# Varying a nanobody against a Sphingomonas PqqD family protein

The target was a PqqD family protein from Sphingomonas: MTDTLWQRTDKWVGTEVEDSFVMINLETGTYLTLNATANAVWDVLETPQTQDAVEAALLARFDVMPTDCTTAVTSLLAKMHDMKIAGPV

The starting nanobody, numbered sequentially rather than by an antibody scheme: QVQLVETGGGLVQPGGSLRLSCTASGFTYKLYLDHWVRQAPGKGLEWLSSIGSYKRRTSYADSVKGRFTISRDNAKNTLYLQMNSLQPDDTAVYFCAREPLFPDIEPTIYWGQGTQVTVSS

Predicted complex (target, then binder):
Amino acid sequence: MTDTLWQRTDKWVGTEVEDSFVMINLETGTYLTLNATANAVWDVLETPQTQDAVEAALLARFDVMPTDCTTAVTSLLAKMHDMKIAGPV
Amino acid sequence: QVQLVETGGGLVQPGGSLRLSCTASGFTYKLYLDHWVRQAPGKGLEWLSSIGSYKRRTSYADSVKGRFTISRDNAKNTLYLQMNSLQPDDTAVYFCAREPLFPDIEPTIYWGQGTQVTVSS
């Protein structure tokens, strides 16, 4: 499980619009705005990364305790997977 | 019901100090970013300062750096803004805001109702 590599999919494209990061799902045309943590994960997952690497990147940028970070990243990756934003490769 | 309530505003003379408080209730998030923002009469919102839920990271706008200090007491779920060397240009309604970070993907910001600070002789 910790050896699983995650990467953002090509089903969404995103760009910065007026200090917000906005994505469009290319299959449905749905828009989505990312908050700061989701945007950071999107950036990290440009290349394949383990969950540990994602957690390390977030610990460096955000005021979060390591144990809370693991729980939160697990949940966030699951949500991104459900939405086809990111997934295991 | 989530709620943010600001207190501590009032009238102060130039050069004076005030401490604003913001008490949060009803939130279930463990990870968030708290902010102080002000709105001077007839002007837009001006971000002032932010602090993380574990108090390890703070940031300040250049206009208030060195004069204002953000802090929090997690046992009381209360955010503070210590304002020193106040000048008439600091007259504004001061708002606290909370931005949950996880597990949401989209931004959500909760706002208090604001407290008035007036700096005048």

All structures and binding effects described here were predicted by computation, not measured.

## CDR2 and the far end of CDR3

Round 1 made Y54N+E106V in the nanobody, and predicted binding was weaker. In CDR2, Y54 had rested against target D63, V64 and M65 and hydrogen-bonded to D68, while E106 in CDR3 had leaned on target L32. Asparagine probably covered less surface than the aromatic ring, but the variant could not be placed reliably on the target. The starting design remained the template, the best design so far and the basis for the next changes.

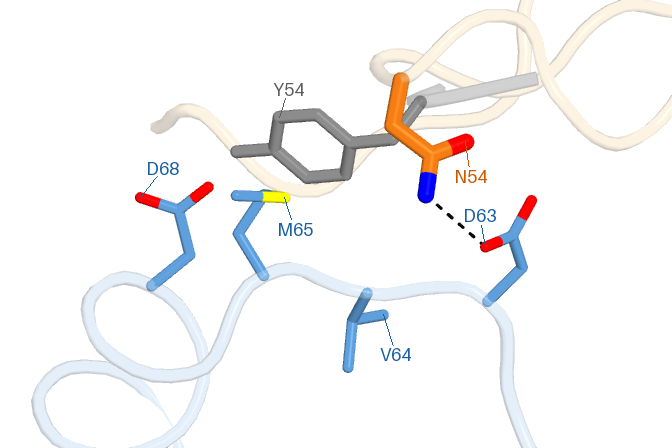
Y54N beside target D63, V64, M65 and D68, with the old side chain gray, the new one orange and the target's residues blue. In every panel, a dashed line is a polar contact in that particular model; some don't hold up in repeat predictions, and the text doesn't count them.

In round 2, S53T+P107S was predicted to boost binding. In CDR2, S53 had only grazed target D63, whereas T53 hydrogen-bonded to it through its backbone. In CDR3, S107 kept proline's packing against target T33 and N35 and added a backbone-to-backbone hydrogen bond with T33, plausibly because serine has the amide hydrogen that proline lacks. Nearby, binder L101 gained contact with target F62, although binder P103 stopped packing against target K79. Either change could account for the gain, and both entered the template.

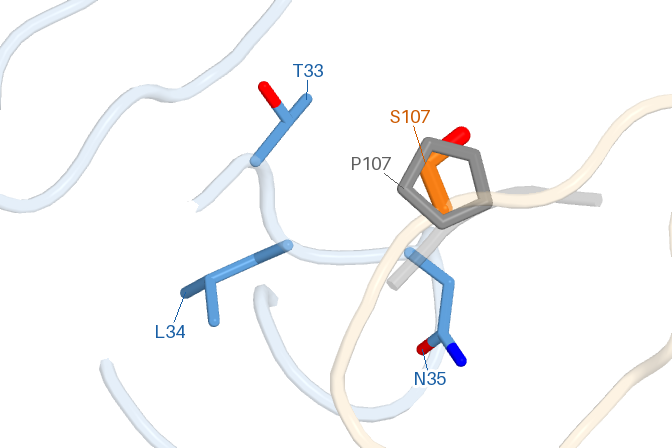
P107S beside target T33, L34 and N35.

## The body of CDR3 and its neighbours

Round 3 tried R56N+D104T, which was predicted to diminish binding sharply. R56 in CDR2 had lain against target D63, and D104 in CDR3 had formed a salt bridge with target K79 and a backbone hydrogen bond to N35. No dependable complex emerged, but neutral threonine cannot form a salt bridge, which may explain part of the loss. Neither change was kept.

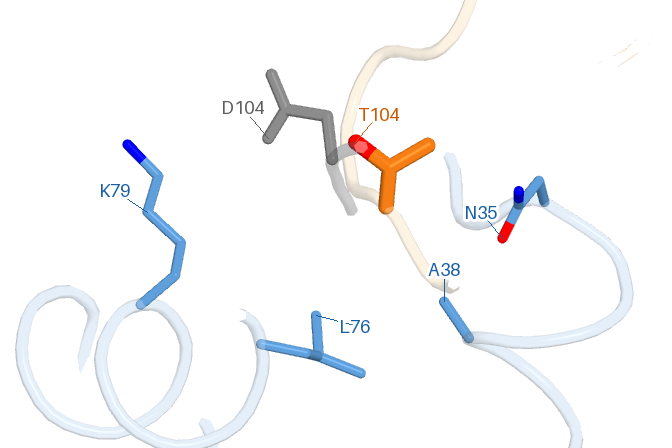
D104T among target N35, A38, L76 and K79.

Round 4 brought E99G+S107M, and predicted binding was much weaker. In CDR3, E99 had only brushed target A36, while S107 had bonded to the backbone of target T33. The new contacts were uncertain. Glycine may have loosened the loop, or the longer methionine may have fitted poorly beside the target's strand. The template stayed as it was.

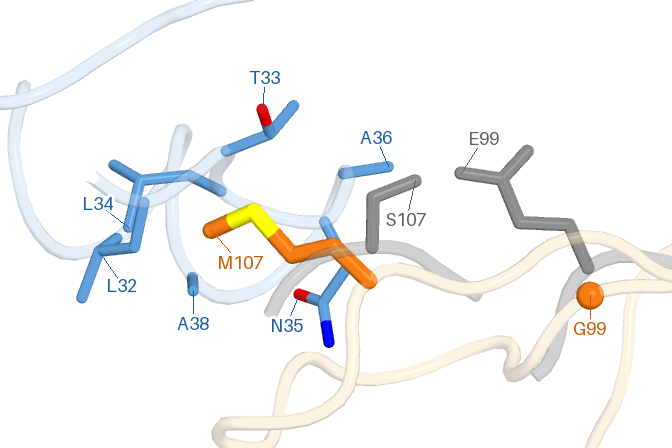
E99G+S107M laid onto the template's pose, near target T33, N35 and A36.

In round 5, F102Q+E106L was expected to reduce affinity greatly and was dropped. Binder F102 had nestled among T37, L58, A72 and L76, a largely hydrophobic patch on the target's helices. Polar glutamine seems a poor match for that surface. However, the variant had no trustworthy placement, and replacing E106 beside target L32 could also have mattered.

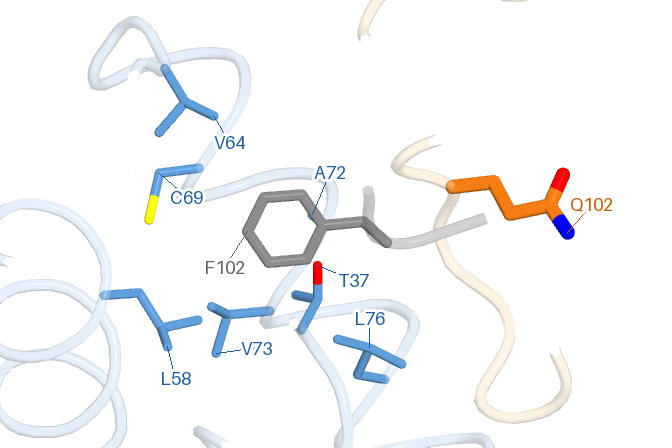
F102Q facing target T37, L58, A72 and L76.

Round 6 introduced T53I+L101V, predicted to be strongly deleterious. T53 had made a backbone bond to target D63, and L101 in CDR3 had spanned target T37 and F62. With no reliable model of the complex, the causes are inferred: valine may have been too short for that span, and isoleucine may have disturbed CDR2. Both changes were set aside.

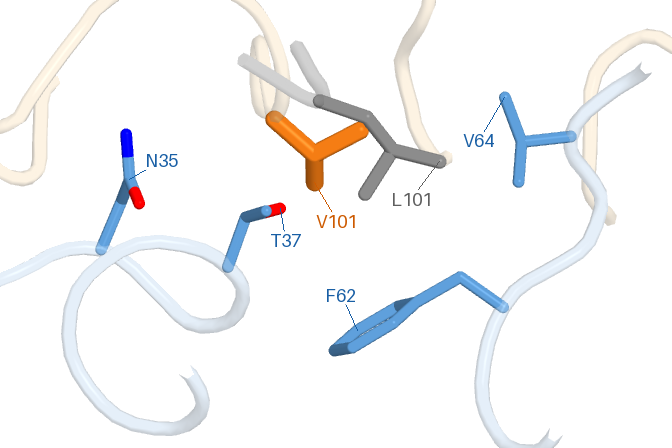
L101V near target N35, T37, F62 and V64.

With L31R+F102W in round 7, predicted binding was far weaker, and the template was retained. L31 in CDR1 had touched target V64 and D68, and F102 had occupied the patch around target L58. Arginine put a charge beside a nonpolar contact, and tryptophan may have been too large for the patch, though neither could be positioned with confidence.

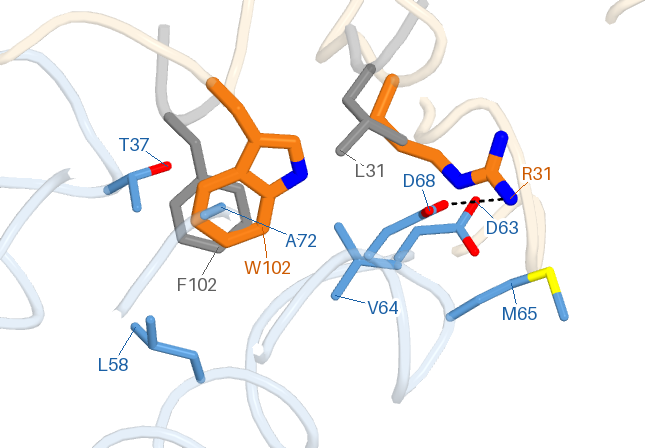
L31R+F102W with target T37, L58, V64, D68 and A72.

Round 8 tested L101D+E106L, which was predicted to diminish binding severely. L101 had covered target T37 and F62, and E106 had met target L32; the arrangement of their replacements was unresolved. Burying a carboxylate beside a phenyl ring is generally costly, making aspartate a likely contributor. The pair was discarded.

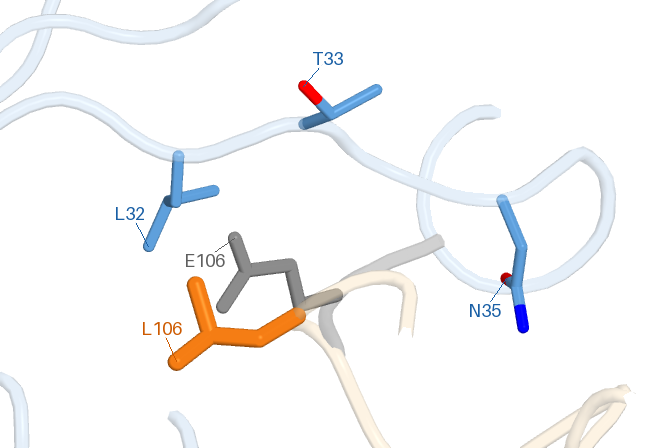
E106L beside target L32, T33 and N35.

In round 9, I105Y+E106H was expected to reduce affinity and was not adopted. I105 in CDR3 had tucked against target A38, K79, M80 and I85 and paired its backbone with that of N35, while E106 adjoined target L32. Tyrosine's hydroxyl may have lacked a partner in this mostly nonpolar pocket, but the complex was too uncertain to show this or to exclude an effect of histidine.

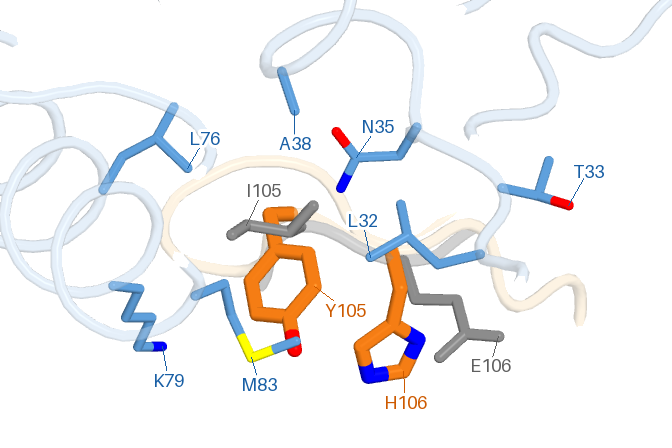
I105Y+E106H among target L32, N35, A38, L76 and K79.

## The loops facing target F62, D63 and V64

Round 10 combined Y54W+L101V, predicted to be highly deleterious. Y54 had lain along target D63, V64 and M65, with L101 against target T37 and F62. A bulkier ring and a shorter aliphatic chain could each have spoiled the fit, although no convincing binding mode emerged to test that idea. The template was unchanged.

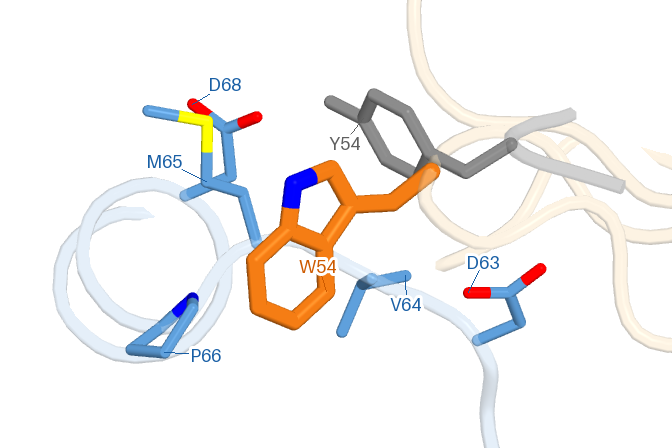
Y54W along target D63, V64, M65, P66 and D68.

In round 11, L101G+D104R left predicted binding much weaker and was rejected. Glycine removed the side chain that had reached target T37 and F62. Arginine replaced the acidic partner of target K79 with a like charge. Lost packing and repulsion were both plausible causes, but the variant's own contacts could not be established.

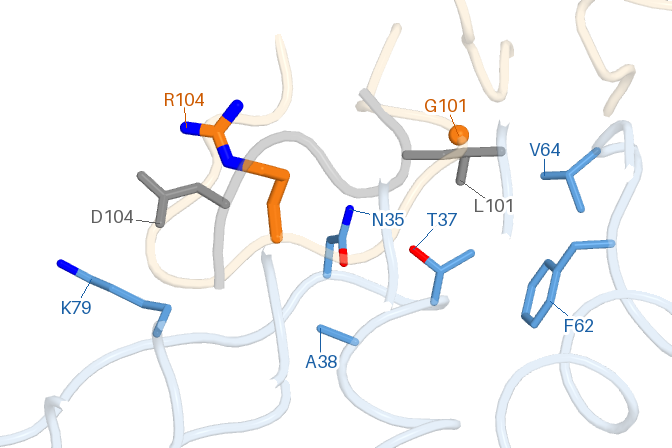
L101G+D104R with target N35, T37, F62 and K79.

Round 12 made E99Q+L101V, expected to reduce affinity substantially. E99 had scarcely met target A36, whereas L101 had sat against target T37 and F62. The variant found no dependable placement and was dropped. Every pair containing L101V had fared much worse, suggesting that leucine's reach mattered, although that change was never tested alone.

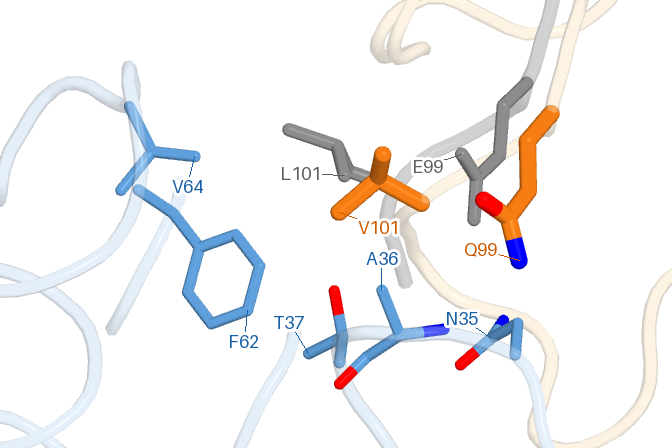
E99Q+L101V near target A36, T37, F62 and V64.

In round 13, L31R+E106N was predicted to diminish binding, so the template stood. L31 had contacted target V64 and D68, and E106 target L32. Arginine might in principle pair with target D68, but the uncertain model could not support this. The loss was milder than in round 7, hinting that F102W had been more costly than E106N.

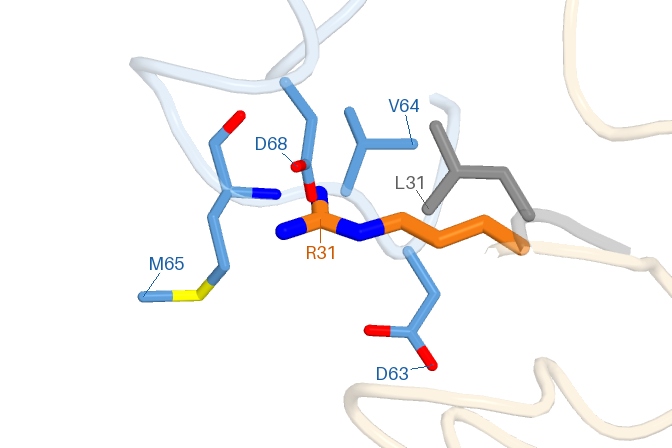
L31R laid onto the template's pose, beside target D63, V64, M65 and D68.

Round 14 placed G52Y+K55Y in CDR2, and predicted binding was far weaker. G52 had been at the very edge of contact with target D63, to which K55 made a backbone hydrogen bond. The new geometry was unclear, but large rings, especially in place of glycine, may have distorted the turn around D63. Neither was retained.

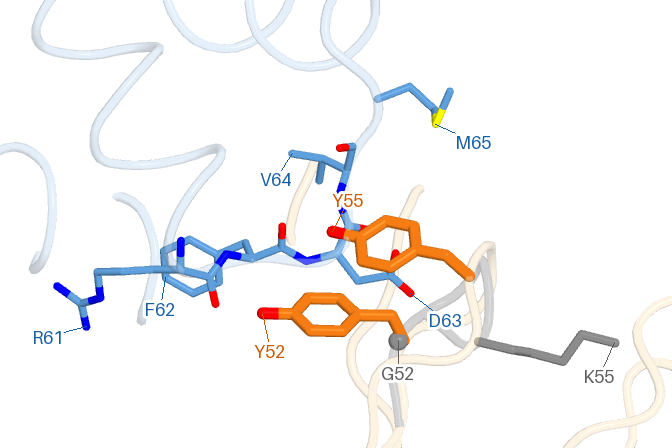
G52Y+K55Y laid onto the template's pose, near target R61, F62, D63 and V64.

## The pocket at target M80 and the CDR2 turn

Round 15 tried I105L+S107P, which was predicted to be deleterious. L105 kept the backbone bond with target N35 and the packing against A38 and M80, but traded K79 and I85 for L76. Proline gave up the backbone bond with target T33, and binder L101 lost touch with target F62. This reversal of gains from round 2 suggested that proline contributed, without ruling out leucine. The template was kept.

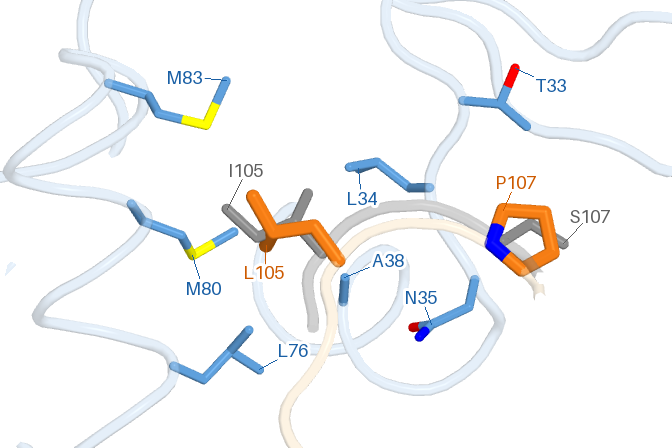
I105L+S107P with target T33, N35, A38, L76 and M80.

In round 16, R56G+I105F was expected to enhance affinity greatly. F105 retained target K79, M80 and I85, left A38, and reached L32, L34, L76 and M83, apparently filling the hydrophobic pocket more fully. G56 lost arginine's packing against target D63 but kept the backbone bond to it.

Glycine may have let the turn settle, since binder Y54 and R57 gained backbone bonds with target D63. Y54 also reached target P66 while losing its bond to D68, and R57 stopped packing against target R61 and F62. The contributions of the two changes could not be separated, and both joined the template.

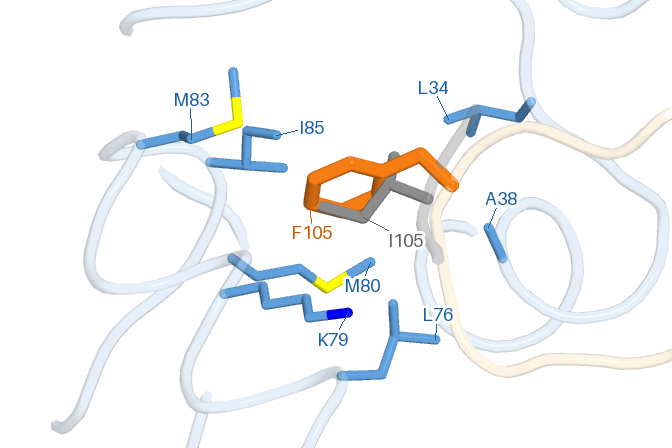
I105F among target L34, L76, K79, M80, M83 and I85.

Round 17 introduced G52R+F105L, predicted to diminish binding sharply. G52 had lain just within reach of target D63, and F105 had filled the pocket around target M80. No reliable complex was obtained. Arginine may have crowded the turn, as suspected for tyrosine at the same position, while leucine offered the pocket less surface. The pair was not carried forward.

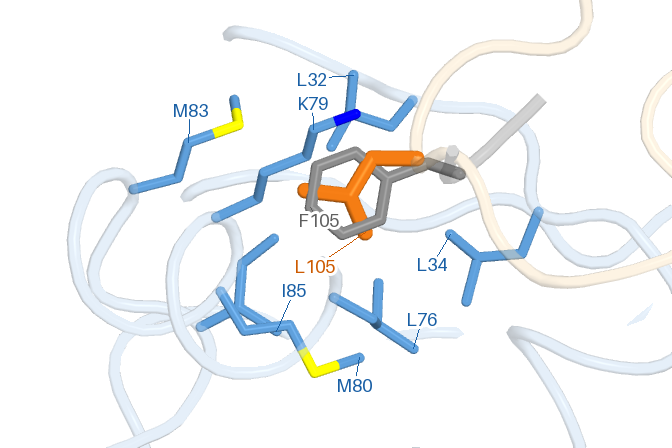
F105L with target L32, L34, L76, M80 and I85.

In round 18, K55Q+F105L was predicted to be beneficial and became the template. Q55 preserved the backbone bond to target D63. L105 gave up target L32, K79 and M83 but held L34, L76, M80 and I85, along with the backbone bonds to N35. Binder R57 gained a salt bridge with target D63 and exchanged a bond to the backbone of R61 for one to that of L59. Binder F102 gained packing against target L76.

The changed residues' own contacts did not explain the gain, which may have come from these neighbouring adjustments. Leucine was evidently tolerated at 105, pointing to G52R as the likelier problem in round 17.

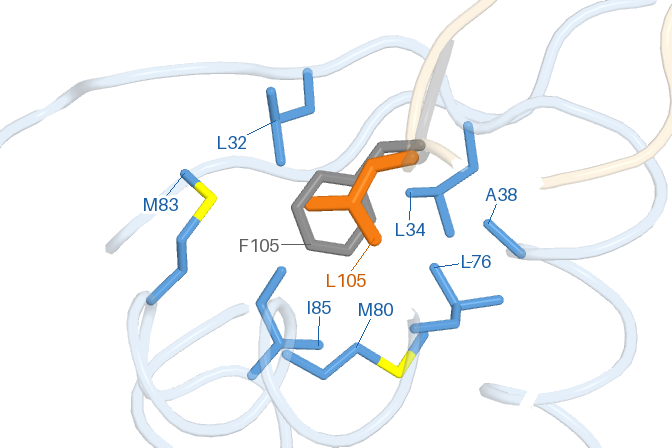
F105L among target L34, A38, L76, M80 and I85.

## The whole interface

The best design overall came from round 18 and carried S53T+K55Q+R56G+I105L+P107S relative to the start. Its predicted binding was much stronger than the starting design's, and its interface was modelled with confidence.

Its sequence was: QVQLVETGGGLVQPGGSLRLSCTASGFTYKLYLDHWVRQAPGKGLEWLSSIGTYQGRTSYADSVKGRFTISRDNAKNTLYLQMNSLQPDDTAVYFCAREPLFPDLESTIYWGQGTQVTVSS

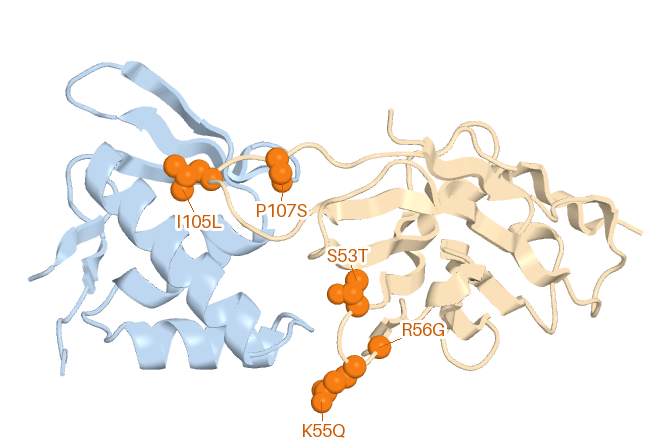
The final complex, with the target pale blue, the binder pale orange and the side chains that differ from the start as orange spheres.

Because the changes came in pairs, preferences at individual positions are inferences. At the target's D63 loop, the predictions favored a CDR2 turn whose backbone, from T53 through R57, hydrogen-bonded to that aspartate. The preferred turn had glycines at 52 and 56, threonine at 53 and neutral glutamine at 55. The ring of Y54 lay along target D63 to P66, R57 supplied a complementary positive charge, and nonpolar L31 in CDR1 covered target V64.

In CDR3, the predictions favored hydrophobic side chains of suitable size: leucine at 101 against target T37 and F62, phenylalanine at 102 among the helices, and leucine or phenylalanine at 105 in the pocket lined by target L34, L76, M80 and I85. Around these, acidic D104 paired with target K79, and E106 lay along target L32 and T33. Small, polar S107 ended up hydrogen-bonded to target N35 rather than to the backbone of T33.

The predictions disfavored variants with bulky residues at binder position 52, arginine at 31, shorter or charged residues at 101, tyrosine at 105, or proline or methionine at 107. The same held for every tested replacement of Y54, E99, F102, D104 and E106. Overall, they favored a binder that wrapped its backbone around target D63, paired it with target N35, and filled the neighbouring hydrophobic surfaces without crowding them.